The target is a flavin reductase-like domain-containing protein from Actinomycetes.

Target sequence: MTIDNDYFDLSGPDGLKAVFRNHATGIALVTAADGDLNPIGFTASSVTSLGSTPPLISLNISQGASSYPHVSTGKLVAVHTLDAQLLSLAQKLAGPKEDRFLGDDFEIGPESVPIFTEASSVMMARVINKIEVESNAVVILALESAHVTRSCEQPLVYFQRGYHTIGDRLQDNF

Starting binder: GEVTLEEFRQYLKDNAERIAEEFGLHPEFILSFAEDDEVLEAFFKVATEEEGAKTFEEYEDFVLDNFFLWQ

Backbone model:
């Protein structure tokens, strides 16, 4: 069966949005220190491994985001993975900036970078490149060190404009 | 005419609870976003000039689909 001309009926921004509502992503926290060593942090849905040799990570950010200047080349950041039980923390770092660091749930790490120690894992990574494309950027980071607190059975997932976790492991047979 | 920045700010304030509830956002993000002058102005410029947004609904869709990029 040959795909006909009418099959591809979506394009442009609306087409991209429609497709990505069907794409599940993991939810991470990204933290850094500003020029005055104040804590900065945000929830991200675009953190991706970019190879293990060397160990690189990528993430996407808008040039207009308040966090943009704090993820510049040479800066150290912490990238955290989250269990579903940390939904309220993900919501906090996606909420008002003034509320993100009011609690006692983080510690100050290397180069004054705040670390949420309840996270299932944390990577300390250094920005090595920021590739600006139109009004956004792809940030490339090099892993320097990491800590895994626990294995994560119920990851925090973003899908269809909402937070979820996962169901049972799929069976191939039987 | 077209939606202005101040009209969009007020729209976000007036609709913050609906937007937060319907799309799984933090309830206070919408209000805080509306009051962050530098971020809101940069956002509005991109939505207008690059996305071609013209209606309140189009600006709202741009917020919801780009939420994590603008953190």
């Amino acid at each position: 069966m040959t795909i006909d001309n009418d099959y591809f009926d979506l394009s442009g921004p609306d087409g991209l949005k429609a497709v990505f509502r069907n794409h599940a992503t993991g939810i991470a926290l990204v933290t850094a220190a500003d020029g005055d060593l104040n804590p900065i942090g945000f929830t991200a849905s675009s953190v991706t491994s970019l190879g293990s040799t060397p160990p690189l990570i990528s993430l996407n950010i808008s040039q207009g985001a308040s966090s943009y200047p704090h993820v510049s080349t040479g800066k150290l950041v912490a990238v955290h993975t989250l269990d579903a039980q940390l939904l309220s923390l993900a919501q906090k770092l996606a909420g008002p900036k003034e509320d993100r660091f009011l609690g006692d749930d983080f510690e100050i790490g290397p180069e004054s970078v705040p670390i949420f120690t309840e996270a299932s894992s944390v990577m300390m990574a250094r920005v090595i490149n920021k590739i600006e494309v139109e009004s956004n950027a792809v940030v490339i980071l090099a892993l320097e060190s990491a800590h895994v607190t626990r294995s994560c059975e119920q990851p925090l997932v973003y899908f269809q404009r909402g937070y979820h976790t996962i169901g049972d492991r799929l069976q191939d047979n039987f | 005419g077209e939606v202005t920045l101040e009209e969009f700010r007020q729209y976000l304030k007036d609709n913050a609870e609906r937007i937060a509830e319907e799309f799984g956002l933090h309830p206070e993000f919408i209000l805080s976003f509306a009051e962050d002058d530098e971020v809101l102005e940069a956002f509005f410029k991109v939505a207008t000039e690059e996305e071609g947004a013209k209606t309140f609904e189009e600006y709202e869709d741009f917020v919801l689909d780009n939420f994590f990029l603008w953190q």

Every structure and outcome here is a computed view of the interface, not a laboratory measurement.

Problem: Binder F68 rests against target I27, T43, S45, Y158 and Y163. What does F to L at position 68 do?

Solution: Predicted binding is greatly reduced, and the starting design stays. The candidate has no reliable modelled position on the target. Leucine probably cannot fill the space the ring occupies.

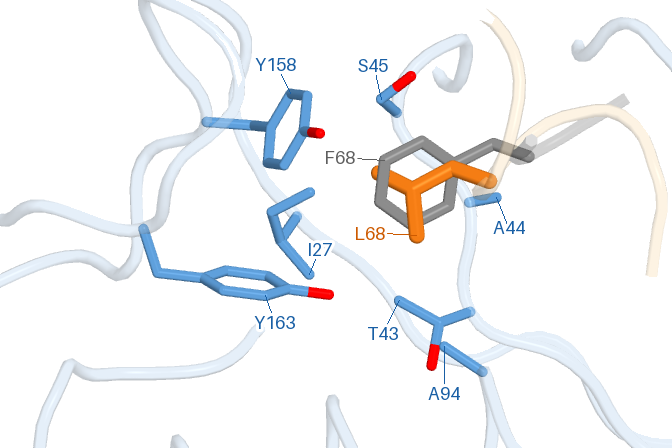
F to L at position 68, old side chain gray and new orange, with target residues including T43, S45 and Y158 in blue. Throughout, dashed lines are the polar contacts of just the one model drawn; the text counts only contacts that most of the models share.

Problem: In the binder's first helix, F23 touches target R161. How does F to I at position 23 fare?

Solution: Predicted affinity increases, making this the best design so far. I23 keeps that contact and adds a backbone hydrogen bond to target Y158, perhaps because a smaller side chain allows a closer approach.

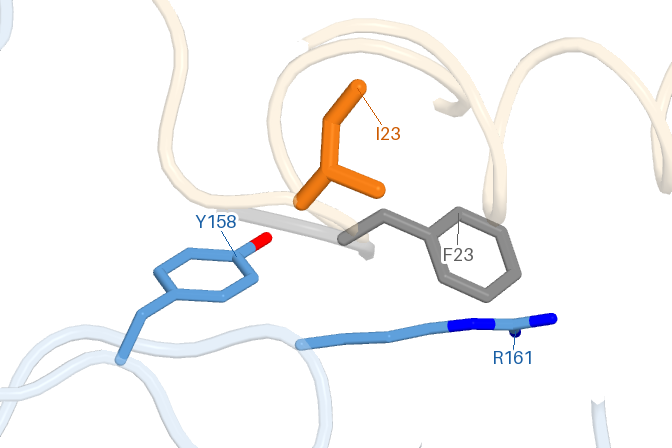
F to I at position 23, beside target Y158 and R161.

Problem: Binder I23 contacts target Y158 and R161, while binder F68 meets target T43, S45, Y158 and Y163. What about I to L at position 23 with F to L at position 68?

Solution: The pair is predicted to be very damaging, with no dependable binding geometry. Losing F68 is the likely cause, given its earlier effect alone.

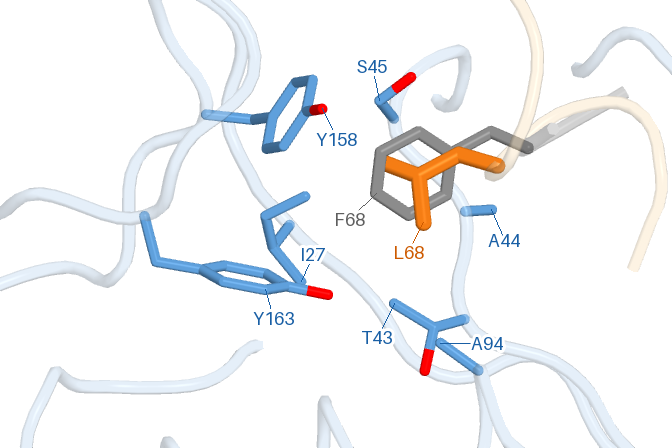
F to L at position 68, near target T43, S45, Y158 and Y163.

Problem: V39, in the binder's third helix, leans on target S66. Does V to A at position 39 matter?

Solution: Predicted affinity decreases, and the binder's placement becomes uncertain. Alanine may be too short to support this contact.

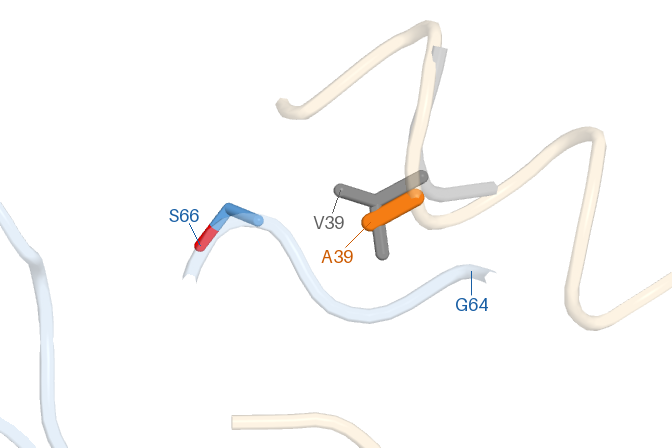
V to A at position 39, with target G64 and S66.

Problem: In the same helix, binder E51 touches target P13 and forms a salt bridge with target K17. What follows from E to N at position 51?

Solution: Predicted binding is essentially unchanged, and the mutation is not kept. N51 retains the proline contact without the salt bridge, suggesting that this charge pair contributes little.

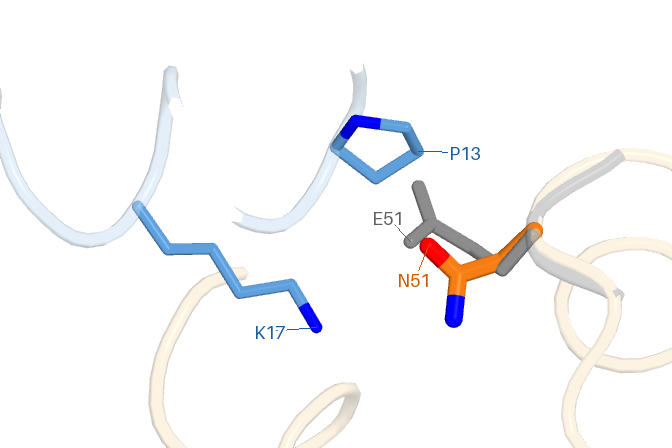
E to N at position 51, with target P13 and K17.

Problem: Binder I23 lies against target R161 and has a backbone hydrogen bond to target Y158. What happens with I to V at position 23?

Solution: The mutation is computed to be favorable and is carried forward. Both contacts persist. Binder L25 now touches target A94 and binder D61 forms a salt bridge with target R161, although binder E51 nears the like-charged target D14. Compact valine may let its neighbors settle closer.

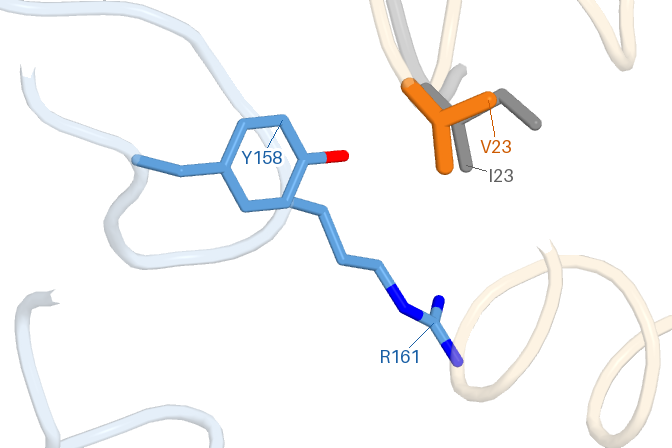
I to V at position 23, beside target Y158 and R161.

Problem: W70, in the binder's fourth helix, covers target S62 and G64. How does Y compare, in the mutation W to Y at position 70?

Solution: Predicted binding is reduced. Tyrosine reaches the same residues, but its smaller ring probably covers them less fully. Binder E28 also comes near target D99, another negative charge.

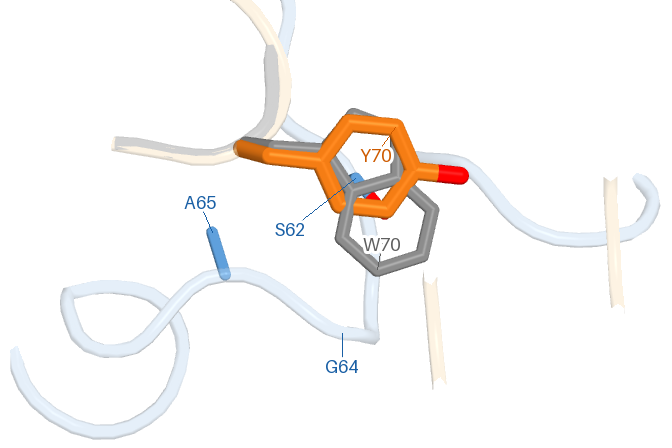
W to Y at position 70, with target S62, G64 and A65.

Problem: Starting again from binder W70 against target S62 and G64, what does W to T at position 70 do?

Solution: Predicted affinity decreases sharply, and no convincing bound arrangement emerges. Threonine presumably lacks the broad, flat face needed to lie over a glycine.

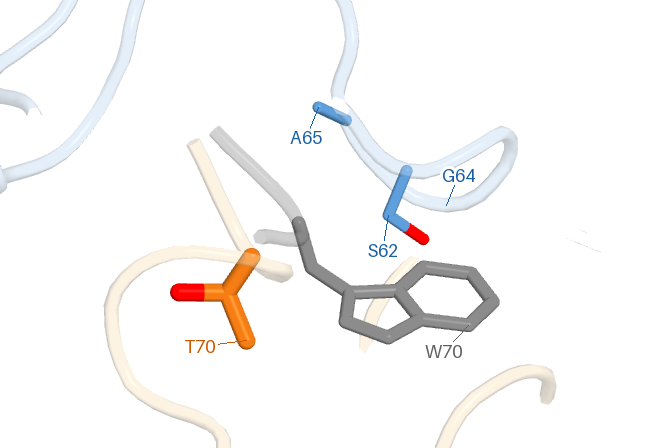
W to T at position 70, with target S62, G64 and A65.

Problem: Binder V23 contacts target Y158 and R161. What is the effect of V to W at position 23?

Solution: It is computed to be strongly unfavorable. W23 still touches target R161, but the hydrogen bond to target Y158 disappears, as does binder L25's contact with target A94. The bulky ring plausibly holds the surfaces apart.

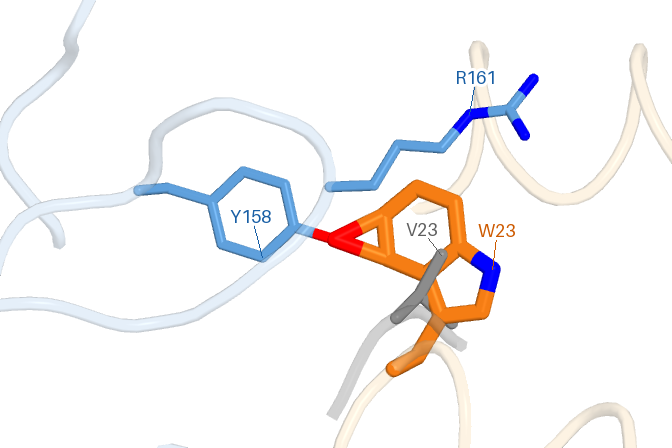
V to W at position 23, beside target Y158 and R161.

Problem: Binder H26, in a loop, grazes target Q91, and binder F29, in the second helix, sits on target A94 and G95. What comes of H to M at position 26 with F to A at position 29?

Solution: Predicted binding is improved, and both mutations join the best design so far. M26 nestles against target Q91, while A29 only skims target A94, G95 and P96. Binder Q71 gains a hydrogen bond between its backbone and that of target S67, though binder L25, F67 and F68 lose contact with target A94, Y158 and I27, respectively. Flexible methionine may fit better, or removing the ring may let the binder settle; neither mutation is tested alone.

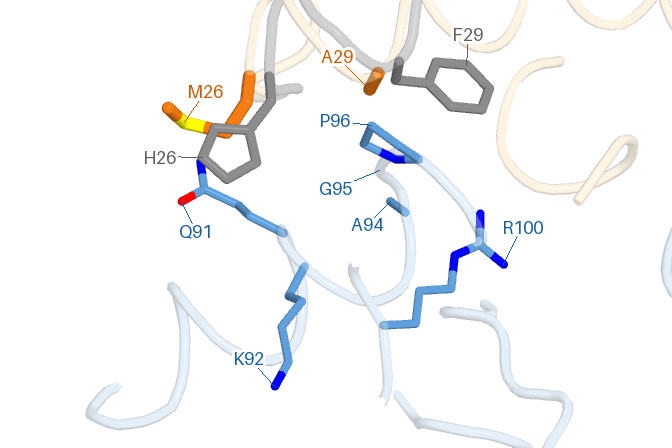
H to M at position 26 and F to A at position 29, near target Q91, A94, G95 and P96.

Problem: Binder F62 brushes target K17. Binder L69 fits against target N60, I61 and S62, sharing a backbone hydrogen bond with S62. How does F to D at position 62 with L to Y at position 69 turn out?

Solution: Predicted binding is much reduced, leaving no trustworthy placement. Tyrosine may crowd the target strand, or aspartate may disturb the binder's own packing.

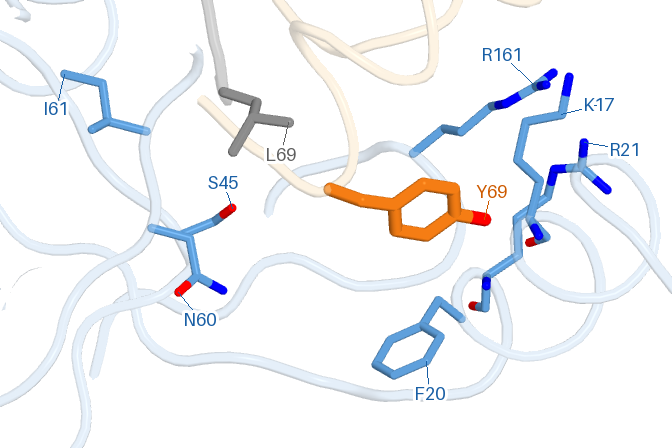
L to Y at position 69, overlaid on the earlier design's pose, near target S45, N60 and I61.

Problem: Binder W70 still lies over target S62 and G64. What about W to L at position 70?

Solution: This candidate is computed to be highly unfavorable. L70 makes only glancing contact with target S62, A65 and S66. Binder F68 and Q71 pick up target I27 and A94, respectively, but binder M26 loses target Q91. Hydrophobicity alone apparently cannot replace the large ring.

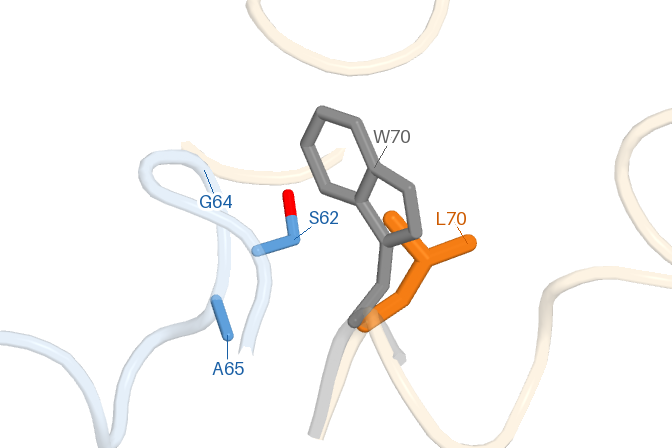
W to L at position 70, with target S62, G64 and A65.

Problem: In the fourth helix, binder L64 touches target R161, while binder D65 touches target K17 and forms salt bridges with target R21 and R161. What do L to D at position 64 and D to W at position 65 do together?

Solution: Predicted affinity decreases steeply, and the complex cannot be modelled reliably. Removing the acid between two arginines is a plausible cause, though the lost leucine may also matter.

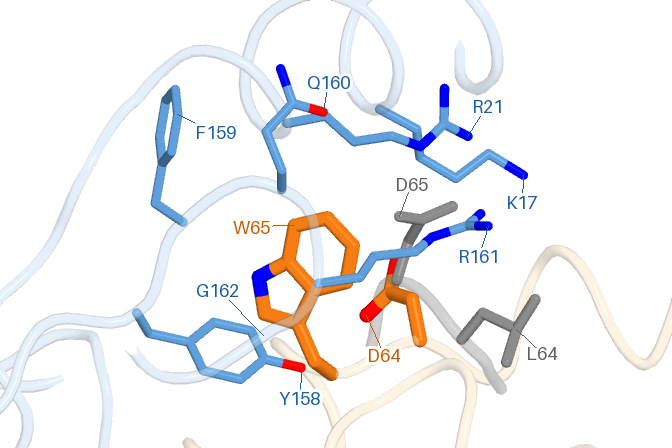
L to D at position 64 and D to W at position 65, overlaid on the earlier design's pose, near target K17, R21 and R161.

Problem: The binder's terminal Q71 touches target F42, hydrogen bonds to target R100 and makes backbone hydrogen bonds with target S66 and S67. How does Q to L at position 71 fare?

Solution: It is predicted to be tolerated, with no clear gain, so Q71 stays. L71 keeps backbone bonds to both serines and trades target F42 and R100 for T43 and A94. New packing may offset the lost polar contact.

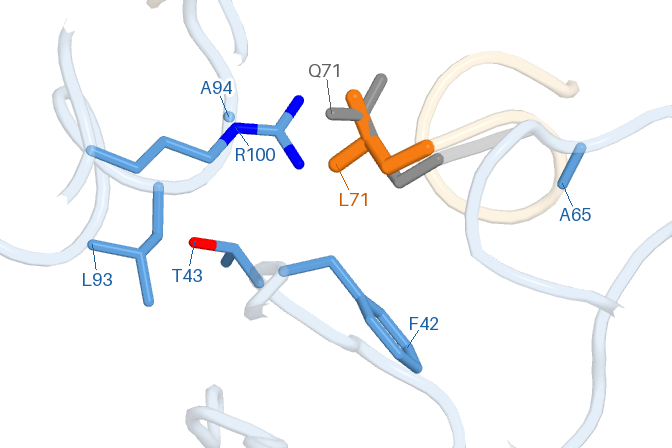
Q to L at position 71, near target F42, T43, A94 and R100.

Problem: Binder E22, in the first helix, scarcely reaches target R161, and binder E28, in the second, rests on target P96. What results from E to V at position 22 with E to D at position 28?

Solution: The combination is predicted to be damaging. Both contacts remain, but D28 sits near target D99. Repulsion there, or the loss of an acid near target R161, could be responsible.

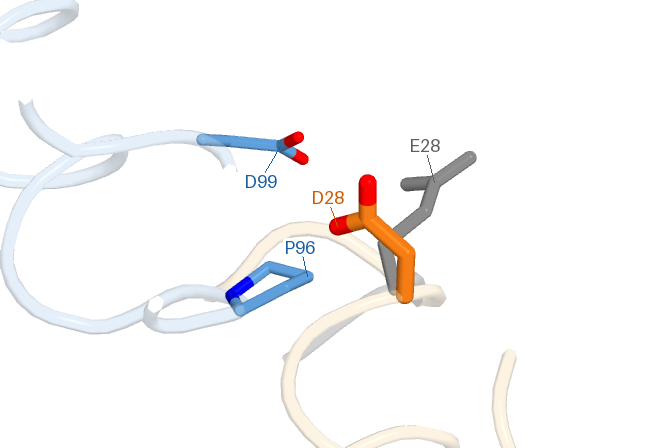
E to D at position 28, with target P96 and D99.

Problem: In the third helix, binder V46 meets target S135. What does V to L at position 46 change?

Solution: Predicted binding is reduced. L46 keeps the contact, but binder E50 loses its hydrogen bond to the same serine, perhaps pushed away by the longer side chain.

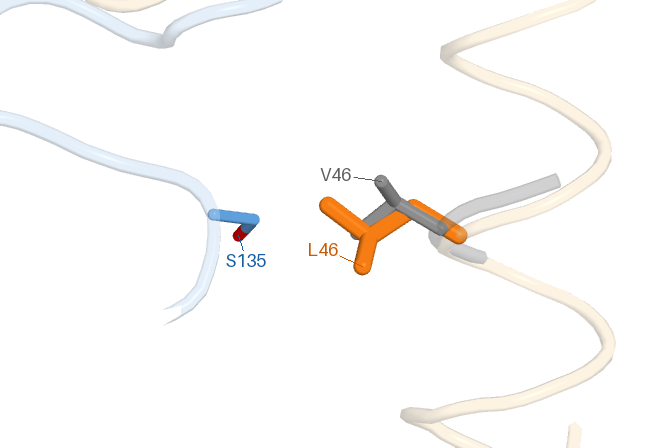
V to L at position 46, beside target S135.

Problem: Binder A29 lightly touches target A94, G95 and P96, and binder W70 covers target S62 and G64. What happens with A to S at position 29 and W to R at position 70?

Solution: Together they are predicted to be severely damaging, with no credible docked arrangement. The other replacements of W70 point to the missing tryptophan, although serine's effect is not isolated.

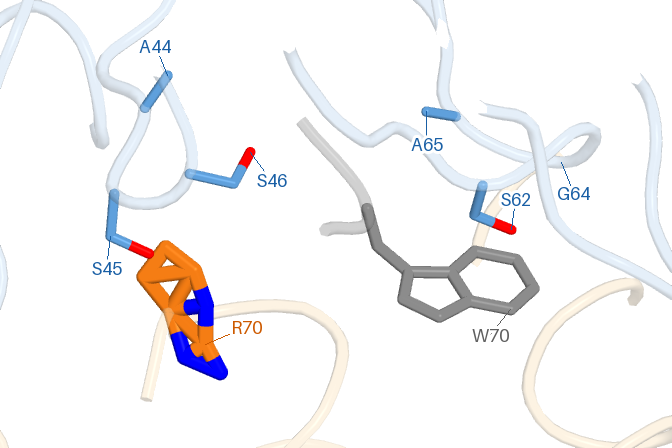
W to R at position 70, overlaid on the earlier design's pose, near target S62, G64 and A65.

The best design overall carries V23, M26 and A29. Its interface is confidently modelled, and its predicted binding is greatly improved over the start.

Final sequence: GEVTLEEFRQYLKDNAERIAEEVGLMPEAILSFAEDDEVLEAFFKVATEEEGAKTFEEYEDFVLDNFFLWQ

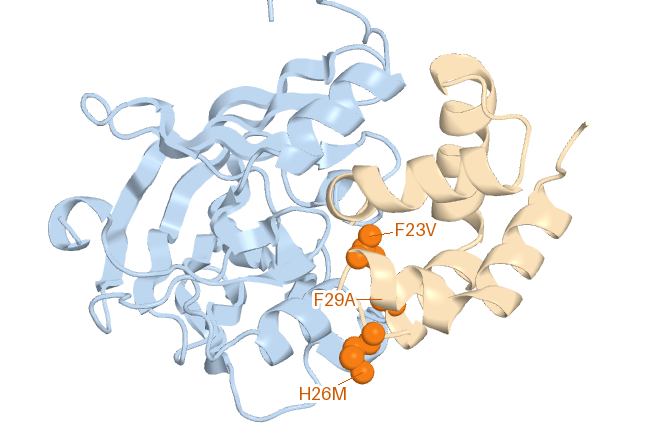
The final complex, target pale blue and binder pale orange, with side chains that differ from the start as orange spheres.

The predictions favor a binder anchored by its fourth helix, with aromatic F68 against target T43, S45 and Y158, and tryptophan at position 70 over target S62 and G64. They also support keeping binder L69 along the target strand, binder L64 against target R161, and an acid at binder position 65 between target R21 and R161, though that evidence comes from paired mutations.

Elsewhere on the binder, they favor compact valine at position 23, valines at 39 and 46, and methionine at 26 together with alanine at 29. Position 51 accepts asparagine and position 71 accepts leucine. They argue against large rings at 23, smaller side chains at 68 or 70 and, more tentatively, bringing an acid close to target D99.